# Mutating a nanobody against a probable chorismate pyruvate-lyase

The target is a probable chorismate pyruvate-lyase from Betaproteobacteria: MKLKLHLHRPDRRAYSMDGGGWLPMLPLDLRPGVSSDFLRSKIMSAWLRESGSLTARLQRYGTTRVMRVRQTRAVPNRDERWFLGVNKSRQANQSLMIREVVLTVDGVPWVFAHTLANAPAMRLLRRAGRNALAVVLFTDPQVSAGPLQYHRVDVRHPLYRAAQTWCDDTTDGKPTGKPLALMARRALFTRGAARLLVTEVFLPLVATSAPHPRA

The starting nanobody, numbered sequentially like the target: QVQLQESGGGLVQAGGSLRLSCAASGRTDSLKIDGWFRQAPGKEREFVTAIFIITGYTNYADSVKGRFTISRDNAKNTAYLQMNSLKPEDTAVYYCAGSKRWVRLWTVVPDYWGQGTQVTVSS

The predicted pose of the binder on its target:
């Protein structure tokens, strides 16, 4: 009884503000040959389109570690409920879990990841433990990855607000303020009844990474 | 807007140990990484070690790995450098350094410097 009243206050802003902002294609300014900052757009586009393990790609740039930021119960928004296959029942939604991590390269945050998991998916989260979720998702042959969707999130979006903690106010030692927007992507992963909506927000330093991994 | 103050330098025999402290004050909530550099006479200032305040990730120069340990008391805004198995070649002025940026401190000029503390290792 007491546990329900004071243990859970879902962050509904994270889910309800932008249920329709996810698109199957990159914004126009990130397509090759469009942006005036061609190299930065090319680097960011390549990261956003990575169809394999993002963690494996990060490892080519340096020591990659997973830092768990938050793990708690959540109430998904309408869009997320649809993806998780629970859009007609609120009872199943009350057992959903958020797992938020920061993926770091040599201690520097590169990706803020927000995973929403249904009850059957809790086994997959437990198998990952403190490791990157990608280790479980890309090595299990029964896991299916859905198509990527993309969103440019700004200060009004809860994902931006959660991710901005990990952003600099500066670029290369010069003050630039907080970024106006961050690029995010998401995909649904399934294994039987288990469903995980993995959302990744790319932090600004990713766009300045070298075009090739370190040797 | 961040001030760094070293302490704990001095004279020590080879094979001995010494612990340096770096207290940060001012706008310390903006600080992302602390570290240590050193400068021996006639040499360039070189990276020794760094610790990311929130992630806890550490990096060490090859010359000090296994002998030096960096740690941080975040409640006190103080970084520590435990130096063990000291050698005469460790003799240098040791500088505390820090950055308000998420950077690899060993690849950039730090945003903040302390005044330095002398460490002398006698044979």
């Amino acid at each position: 009884m007491k546990l329900k009243l004071h243990l859970h206050r879902p962050d509904r802003r994270a889910y309800s503000m932008d249920g329709g902002g996810w698109l199957p294609m990159l914004p126009l300014d990130l397509r090759p040959g469009v942006s005036s900052d061609f190299l930065r757009s090319k680097i960011m586009s390549a990261w956003l389109r990575e169809s394999g393990s993002l963690t494996a790609r990060l490892q080519r740039y340096g020591t990659t570690r997973v830092m768990r930021v938050r793990q708690t119960r959540a109430v998904p928004n309408r869009d997320e409920r649809w993806f998780l296959g629970v859009n007609k029942s609120r009872q199943a939604n009350q057992s959903l879990m958020i797992r938020e991590v920061v993926l770091t390269v040599d201690g520097v945050p590169w990706v803020f990841a927000h995973t929403l998991a249904n009850a059957p998916a809790m086994r997959l989260l437990r198998r990952a433990g403190r490791n990157a979720l990608a280790v479980v998702l890309f090595t299990d042959p029964q896991v299916s990855a859905g198509p990527l969707q993309y969103h440019r999130v700004d200060v009004r979006h809860p994902l931006y607000r959660a991710a901005q903690t990990w952003c600099d106010d500066t670029t290369d030692g010069k003050p630039t303020g907080k970024p106006l927007a961050l690029m995010a992507r998401r995909a649904l992963f399934t294994r039987g009844a288990a469903r995980l909506l993995v959302t990744e927000v790319f932090l600004p330093l990713v766009a300045t990474s070298a075009p090739h991994p370190r040797a | 807007q961040v001030q760094l103050q070293e302490s704990g330098g001095g004279l020590v025999q080879a094979g001995g140990s010494l612990r340096l402290s770096c207290a940060a004050s001012g706008r310390t909530d903006s600080l992302k990484i602390d570290g240590w550099f050193r400068q021996a006479p006639g040499k360039e200032r070189e990276f020794v070690t760094a610790i990311f305040i929130i992630t806890g990730y550490t990096n060490y120069a090859d010359s000090v790995k296994g002998r030096f340990t960096i740690s941080r008391d975040n409640a006190k805004n103080t970084a520590y450098l435990q130096m063990n198995s000291l050698k005469p070649e460790d003799t240098a002025v040791y500088y505390c350094a820090g950055s308000k940026r998420w950077v690899r401190l060993w690849t950039v000029v730090p945003d903040y410097w302390g005044q330095g503390t002398q460490v002398t290792v006698s044979s």

All structures and binding effects here come from prediction, not laboratory measurement.

1. W102M replaces a CDR3 tryptophan that rests against target Pro109 and Trp166, hydrogen-bonds to the Trp166 backbone, and bonds to Asp168 through its own backbone. The model predicts severely impaired binding, with no reliable pose. Methionine is hydrophobic but lacks the indole's flat face and NH donor, and either could matter.

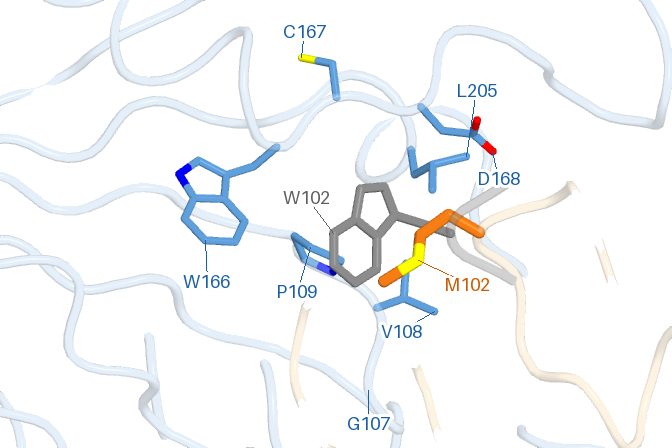
W102M near target Pro109, Trp166 and Asp168, with the old side chain gray, the new one orange and target residues blue. The close-ups each come from a single predicted structure, whose polar contacts are dashed; some don't hold up in repeat predictions, and the text doesn't count them.

2. Y57N/W102S changes the same tryptophan plus CDR2 Tyr57, which lies against target Thr63, Arg65, Asp106 and Gly107. In sum, this is a large predicted setback, and the nanobody finds no settled position. Losing Trp102 may be enough, so Asn57 cannot be judged.

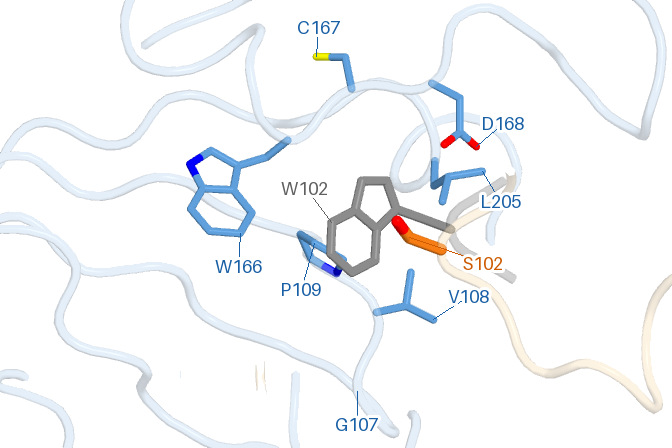
W102S, laid onto the earlier design's pose, near target Pro109, Trp166 and Asp168.

3. R101I replaces a CDR3 arginine that contacts target Asp168. Predicted affinity is about the same, and the baseline stays. Ile101 touches Asp168 and Gly173, while binder Lys32 gains a salt bridge to Asp168. The charge at 101 seems dispensable, perhaps because the lysine compensates.

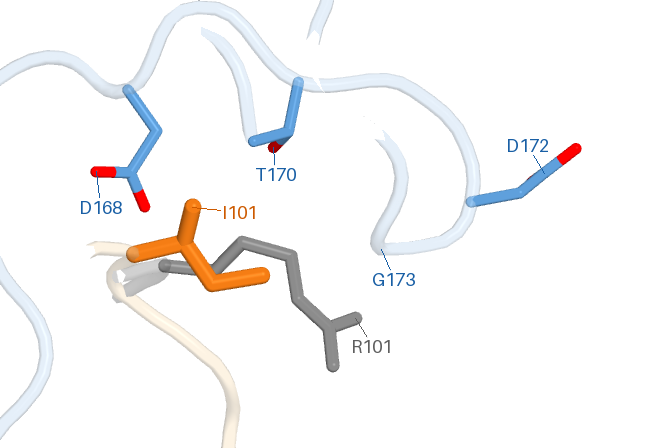
R101I beside target Asp168, Asp172 and Gly173.

4. T55R/R101Y pairs another change at Arg101 with one at CDR2 Thr55, which grazes target Met67, Thr104 and Gly107. It produces far weaker predicted binding and no dependable complex. Arginine may be too long for the threonine's space, or tyrosine may fit poorly by the acidic loop.

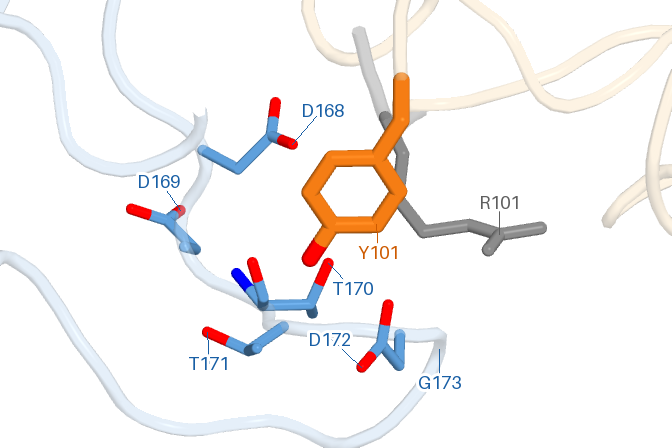
R101Y, laid onto the earlier design's pose, beside the target loop from Asp168 to Gly173.

5. R101N/W102T/R104T alters Arg101, Trp102 and CDR3 Arg104, which forms a salt bridge with target Asp106. With these in place, modelled binding is much weaker than the baseline's, and the placement is uncertain. Removing the indole is again a plausible cause, though not isolated here.

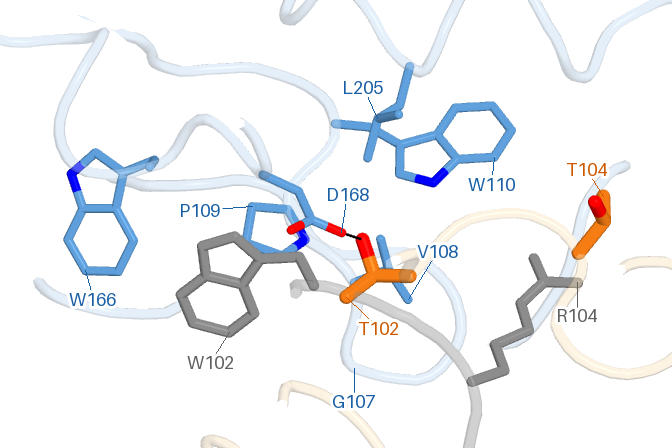
W102T and R104T near target Val108, Pro109, Trp166 and Asp168.

6. F52Y/Y57I changes two CDR2 aromatics: Phe52, which covers target Gly107 and Val108, and its neighbour across the hairpin, Tyr57. The prediction is a major impairment, without a credible pose. The added hydroxyl at 52 might be hard to bury, or isoleucine might not span the patch Tyr57 covers.

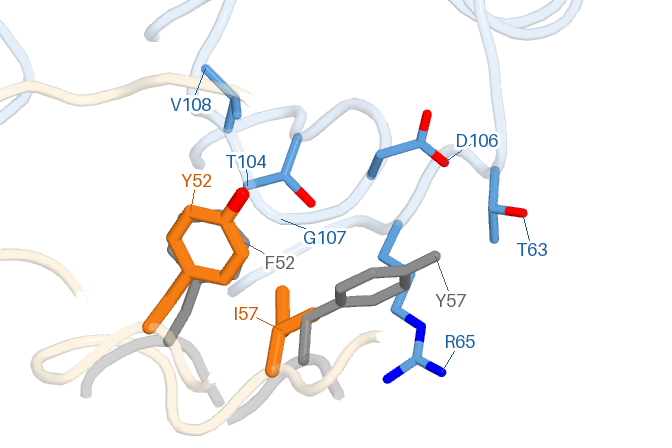
F52Y and Y57I near target Thr63, Arg65, Asp106, Gly107 and Val108.

7. F52N/I54V changes Phe52 along with CDR2 Ile54, which sits against target Met67 and Trp166. The model returns sharply impaired binding and cannot dock the pair convincingly. Both mutations remove nonpolar surface, which probably costs packing, but their shares are unknown.

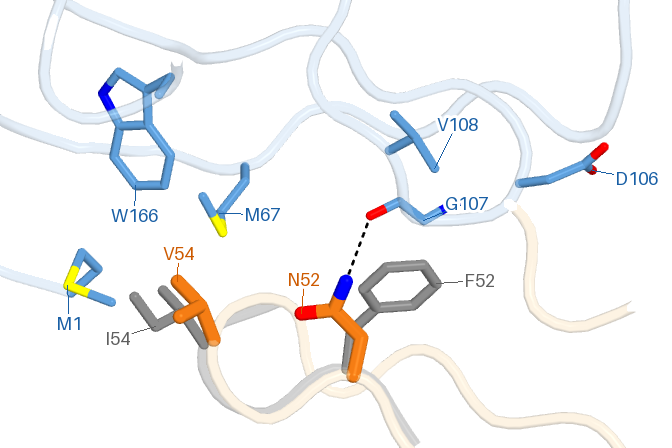
F52N and I54V near target Met67, Gly107, Val108 and Trp166.

8. R104P/V108L/D111E replaces Arg104, the partner of target Asp106, and binder Val108 and Asp111, two CDR3 residues with no persistent target contact. The net result is a predicted improvement, and this becomes the baseline. Pro104 only brushes target Val108, Leu108 and Glu111 make no lasting contact, and Trp102 now also reaches target Val108. The salt bridge is evidently expendable. Proline may stiffen CDR3 and seat the tryptophan better, but no mutation can be credited alone.

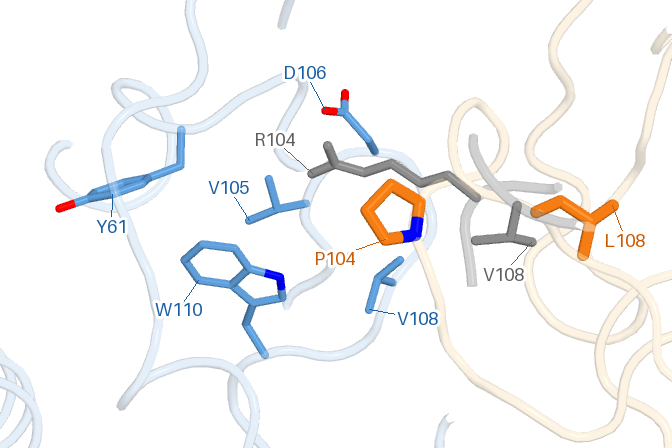
R104P and V108L near target Tyr61, Asp106, Val108 and Trp110.

9. R101N/W102R/W106K changes three CDR3 residues. In the new baseline, Arg101 pairs with target Asp172, Trp102 keeps its hydrogen bonds and contacts Val108, Pro109, Trp166 and Cys167, and binder Trp106 touches target Asp106 and His212. The model points to a large affinity loss, with no stable placement. A charged arginine probably suits the tryptophan's largely nonpolar site poorly, although the other mutations may contribute.

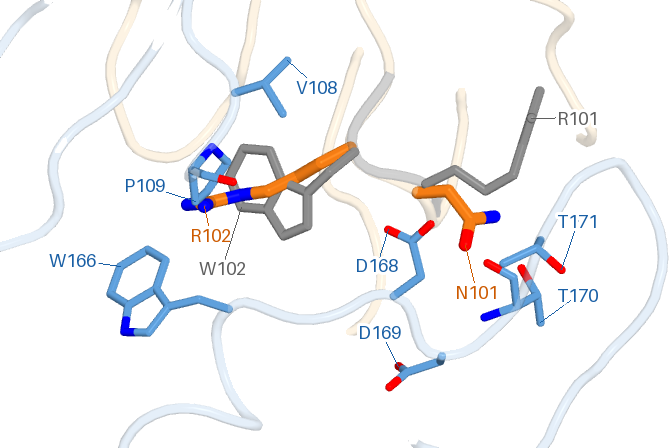
R101N and W102R, laid onto the earlier design's pose, near target Pro109, Trp166 and Asp168.

10. F52S removes the ring lying over target Gly107 and Val108. What follows is far weaker computed binding and no trustworthy pose. This single mutation shows that position 52 matters, probably because a small polar serine leaves that surface uncovered.

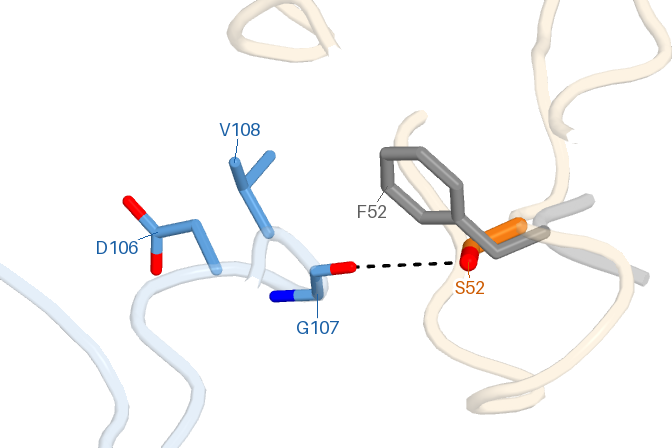
F52S beside target Asp106, Gly107 and Val108.

11. F52I/I54S/R101N changes Phe52, Ile54, now touching target Trp166, and Arg101, the partner of Asp172. Predicted binding falls far below the baseline's, and the complex is poorly defined. Isoleucine keeps position 52 nonpolar, so Ser54 or Asn101 could be responsible, but none of the three is cleared.

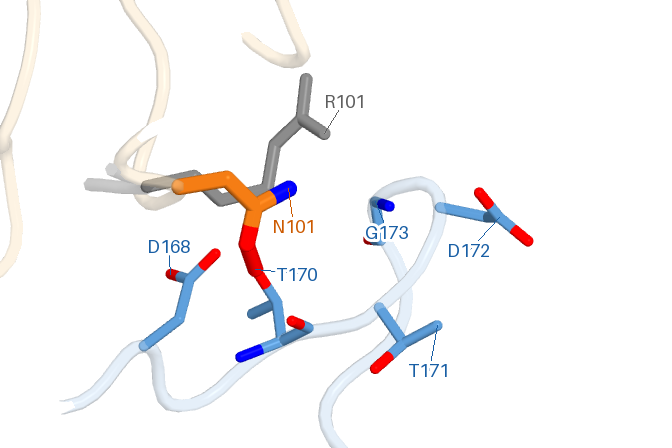
R101N beside target Asp168, Thr170 and Asp172.

12. F52S/W106K removes the ring over target Gly107 and Val108 together with the one touching Asp106 and His212. A severe impairment is predicted, with no convincing docking. F52S does this alone, so we learn little about Lys106.

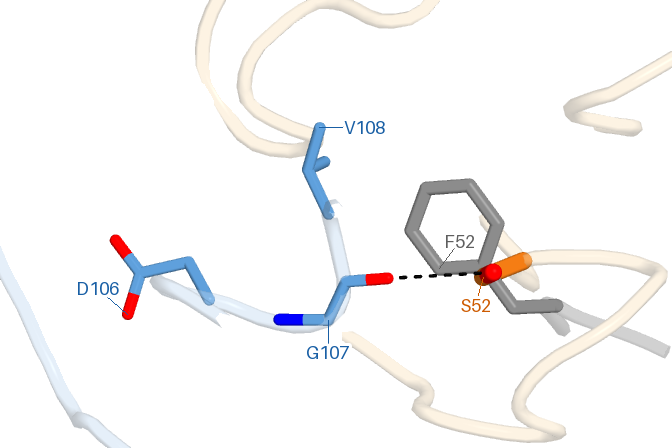
F52S near target Asp106, Gly107 and Val108.

13. W106K by itself replaces the binder tryptophan that contacts target Asp106 and His212. The model predicts improved binding, and the mutation joins the baseline. Lys106 makes no lasting target contact, so the contacts do not explain the gain. The losses in designs 9 and 12 probably come from their other mutations.

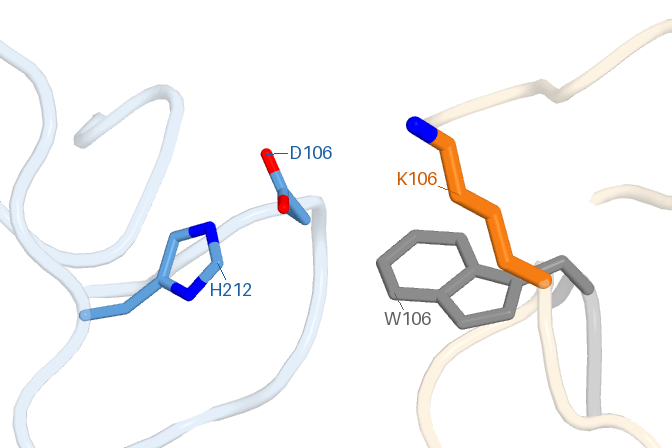
W106K near target Asp106 and His212.

14. F52V/K100S changes Phe52, over target Gly107 and Val108, and CDR3 Lys100, which lightly touches Asp168. On balance it is a predicted improvement, and both mutations are carried forward. Val52 contacts only Gly107, Ser100 skims Asp168 and Asp169, and binder Ser30 loses its contact with Asp169. These contacts offer no clear reason for the gain, and neither mutation is isolated. Still, position 52 needs no ring in this setting, and valine perhaps supplies the nonpolar cover that serine lacks.

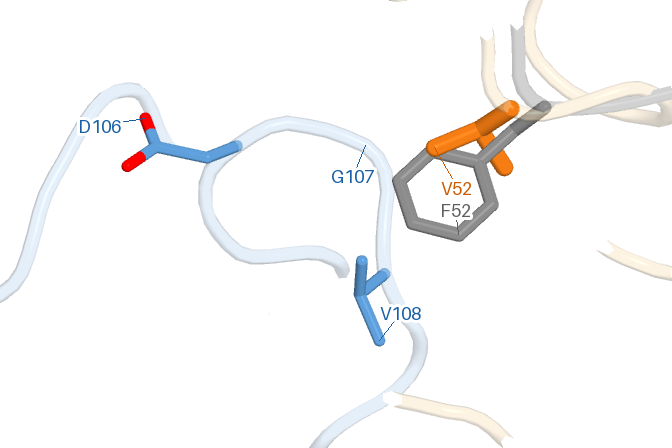
F52V beside target Asp106, Gly107 and Val108.

15. Y57Q/R101T replaces Tyr57, which lies against target Thr63, Asp106 and Gly107 and hydrogen-bonds to Asp106, and Arg101, now back against Asp168. The model signals a large affinity loss and settles on no pose. Glutamine can hydrogen-bond but lacks the ring's broad face, a plausible cause, though Thr101 may share the blame.

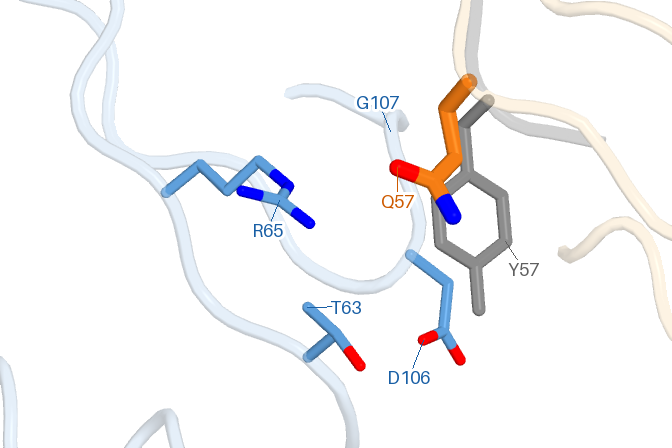
Y57Q near target Thr63, Arg65, Asp106 and Gly107.

Design 14 is the best overall, carrying F52V/K100S/R104P/W106K/V108L/D111E. It is predicted to bind far better than the start, with moderate confidence in the interface.

Its sequence is: QVQLQESGGGLVQAGGSLRLSCAASGRTDSLKIDGWFRQAPGKEREFVTAIVIITGYTNYADSVKGRFTISRDNAKNTAYLQMNSLKPEDTAVYYCAGSSRWVPLKTLVPEYWGQGTQVTVSS

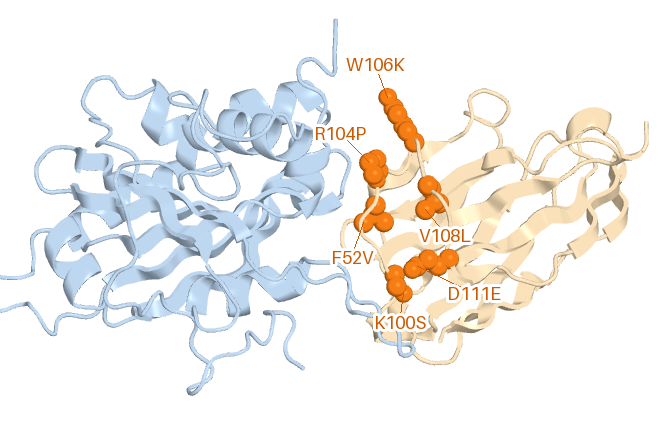
The final complex, with the target pale blue, the binder pale orange and side chains that differ from the start as orange spheres.

For this target, the predictions favor tryptophan at binder position 102, lying against target Val108, Pro109 and Cys167 and hydrogen-bonding to the Trp166 backbone, with its own backbone bonded to Asp168. Every design replacing it fares much worse, including methionine alone.

In CDR2, they favor a nonpolar residue at 52, valine or phenylalanine, over target Gly107. They also favor keeping Ile54 against Trp166, Thr55 hydrogen-bonded to the Gly107 backbone, and Tyr57 across Thr63, Asp106 and Gly107, although these three are only ever changed alongside other residues.

Charge pairing looks less important. Binder position 101, by target Asp168, accepts arginine or isoleucine. Position 104 can give up its salt bridge for a proline, which ends up against target Leu205, and position 106 does better as lysine than as tryptophan. The changes to avoid are serine at 52, loss of the indole at 102 and, less certainly, loss of the ring at 57.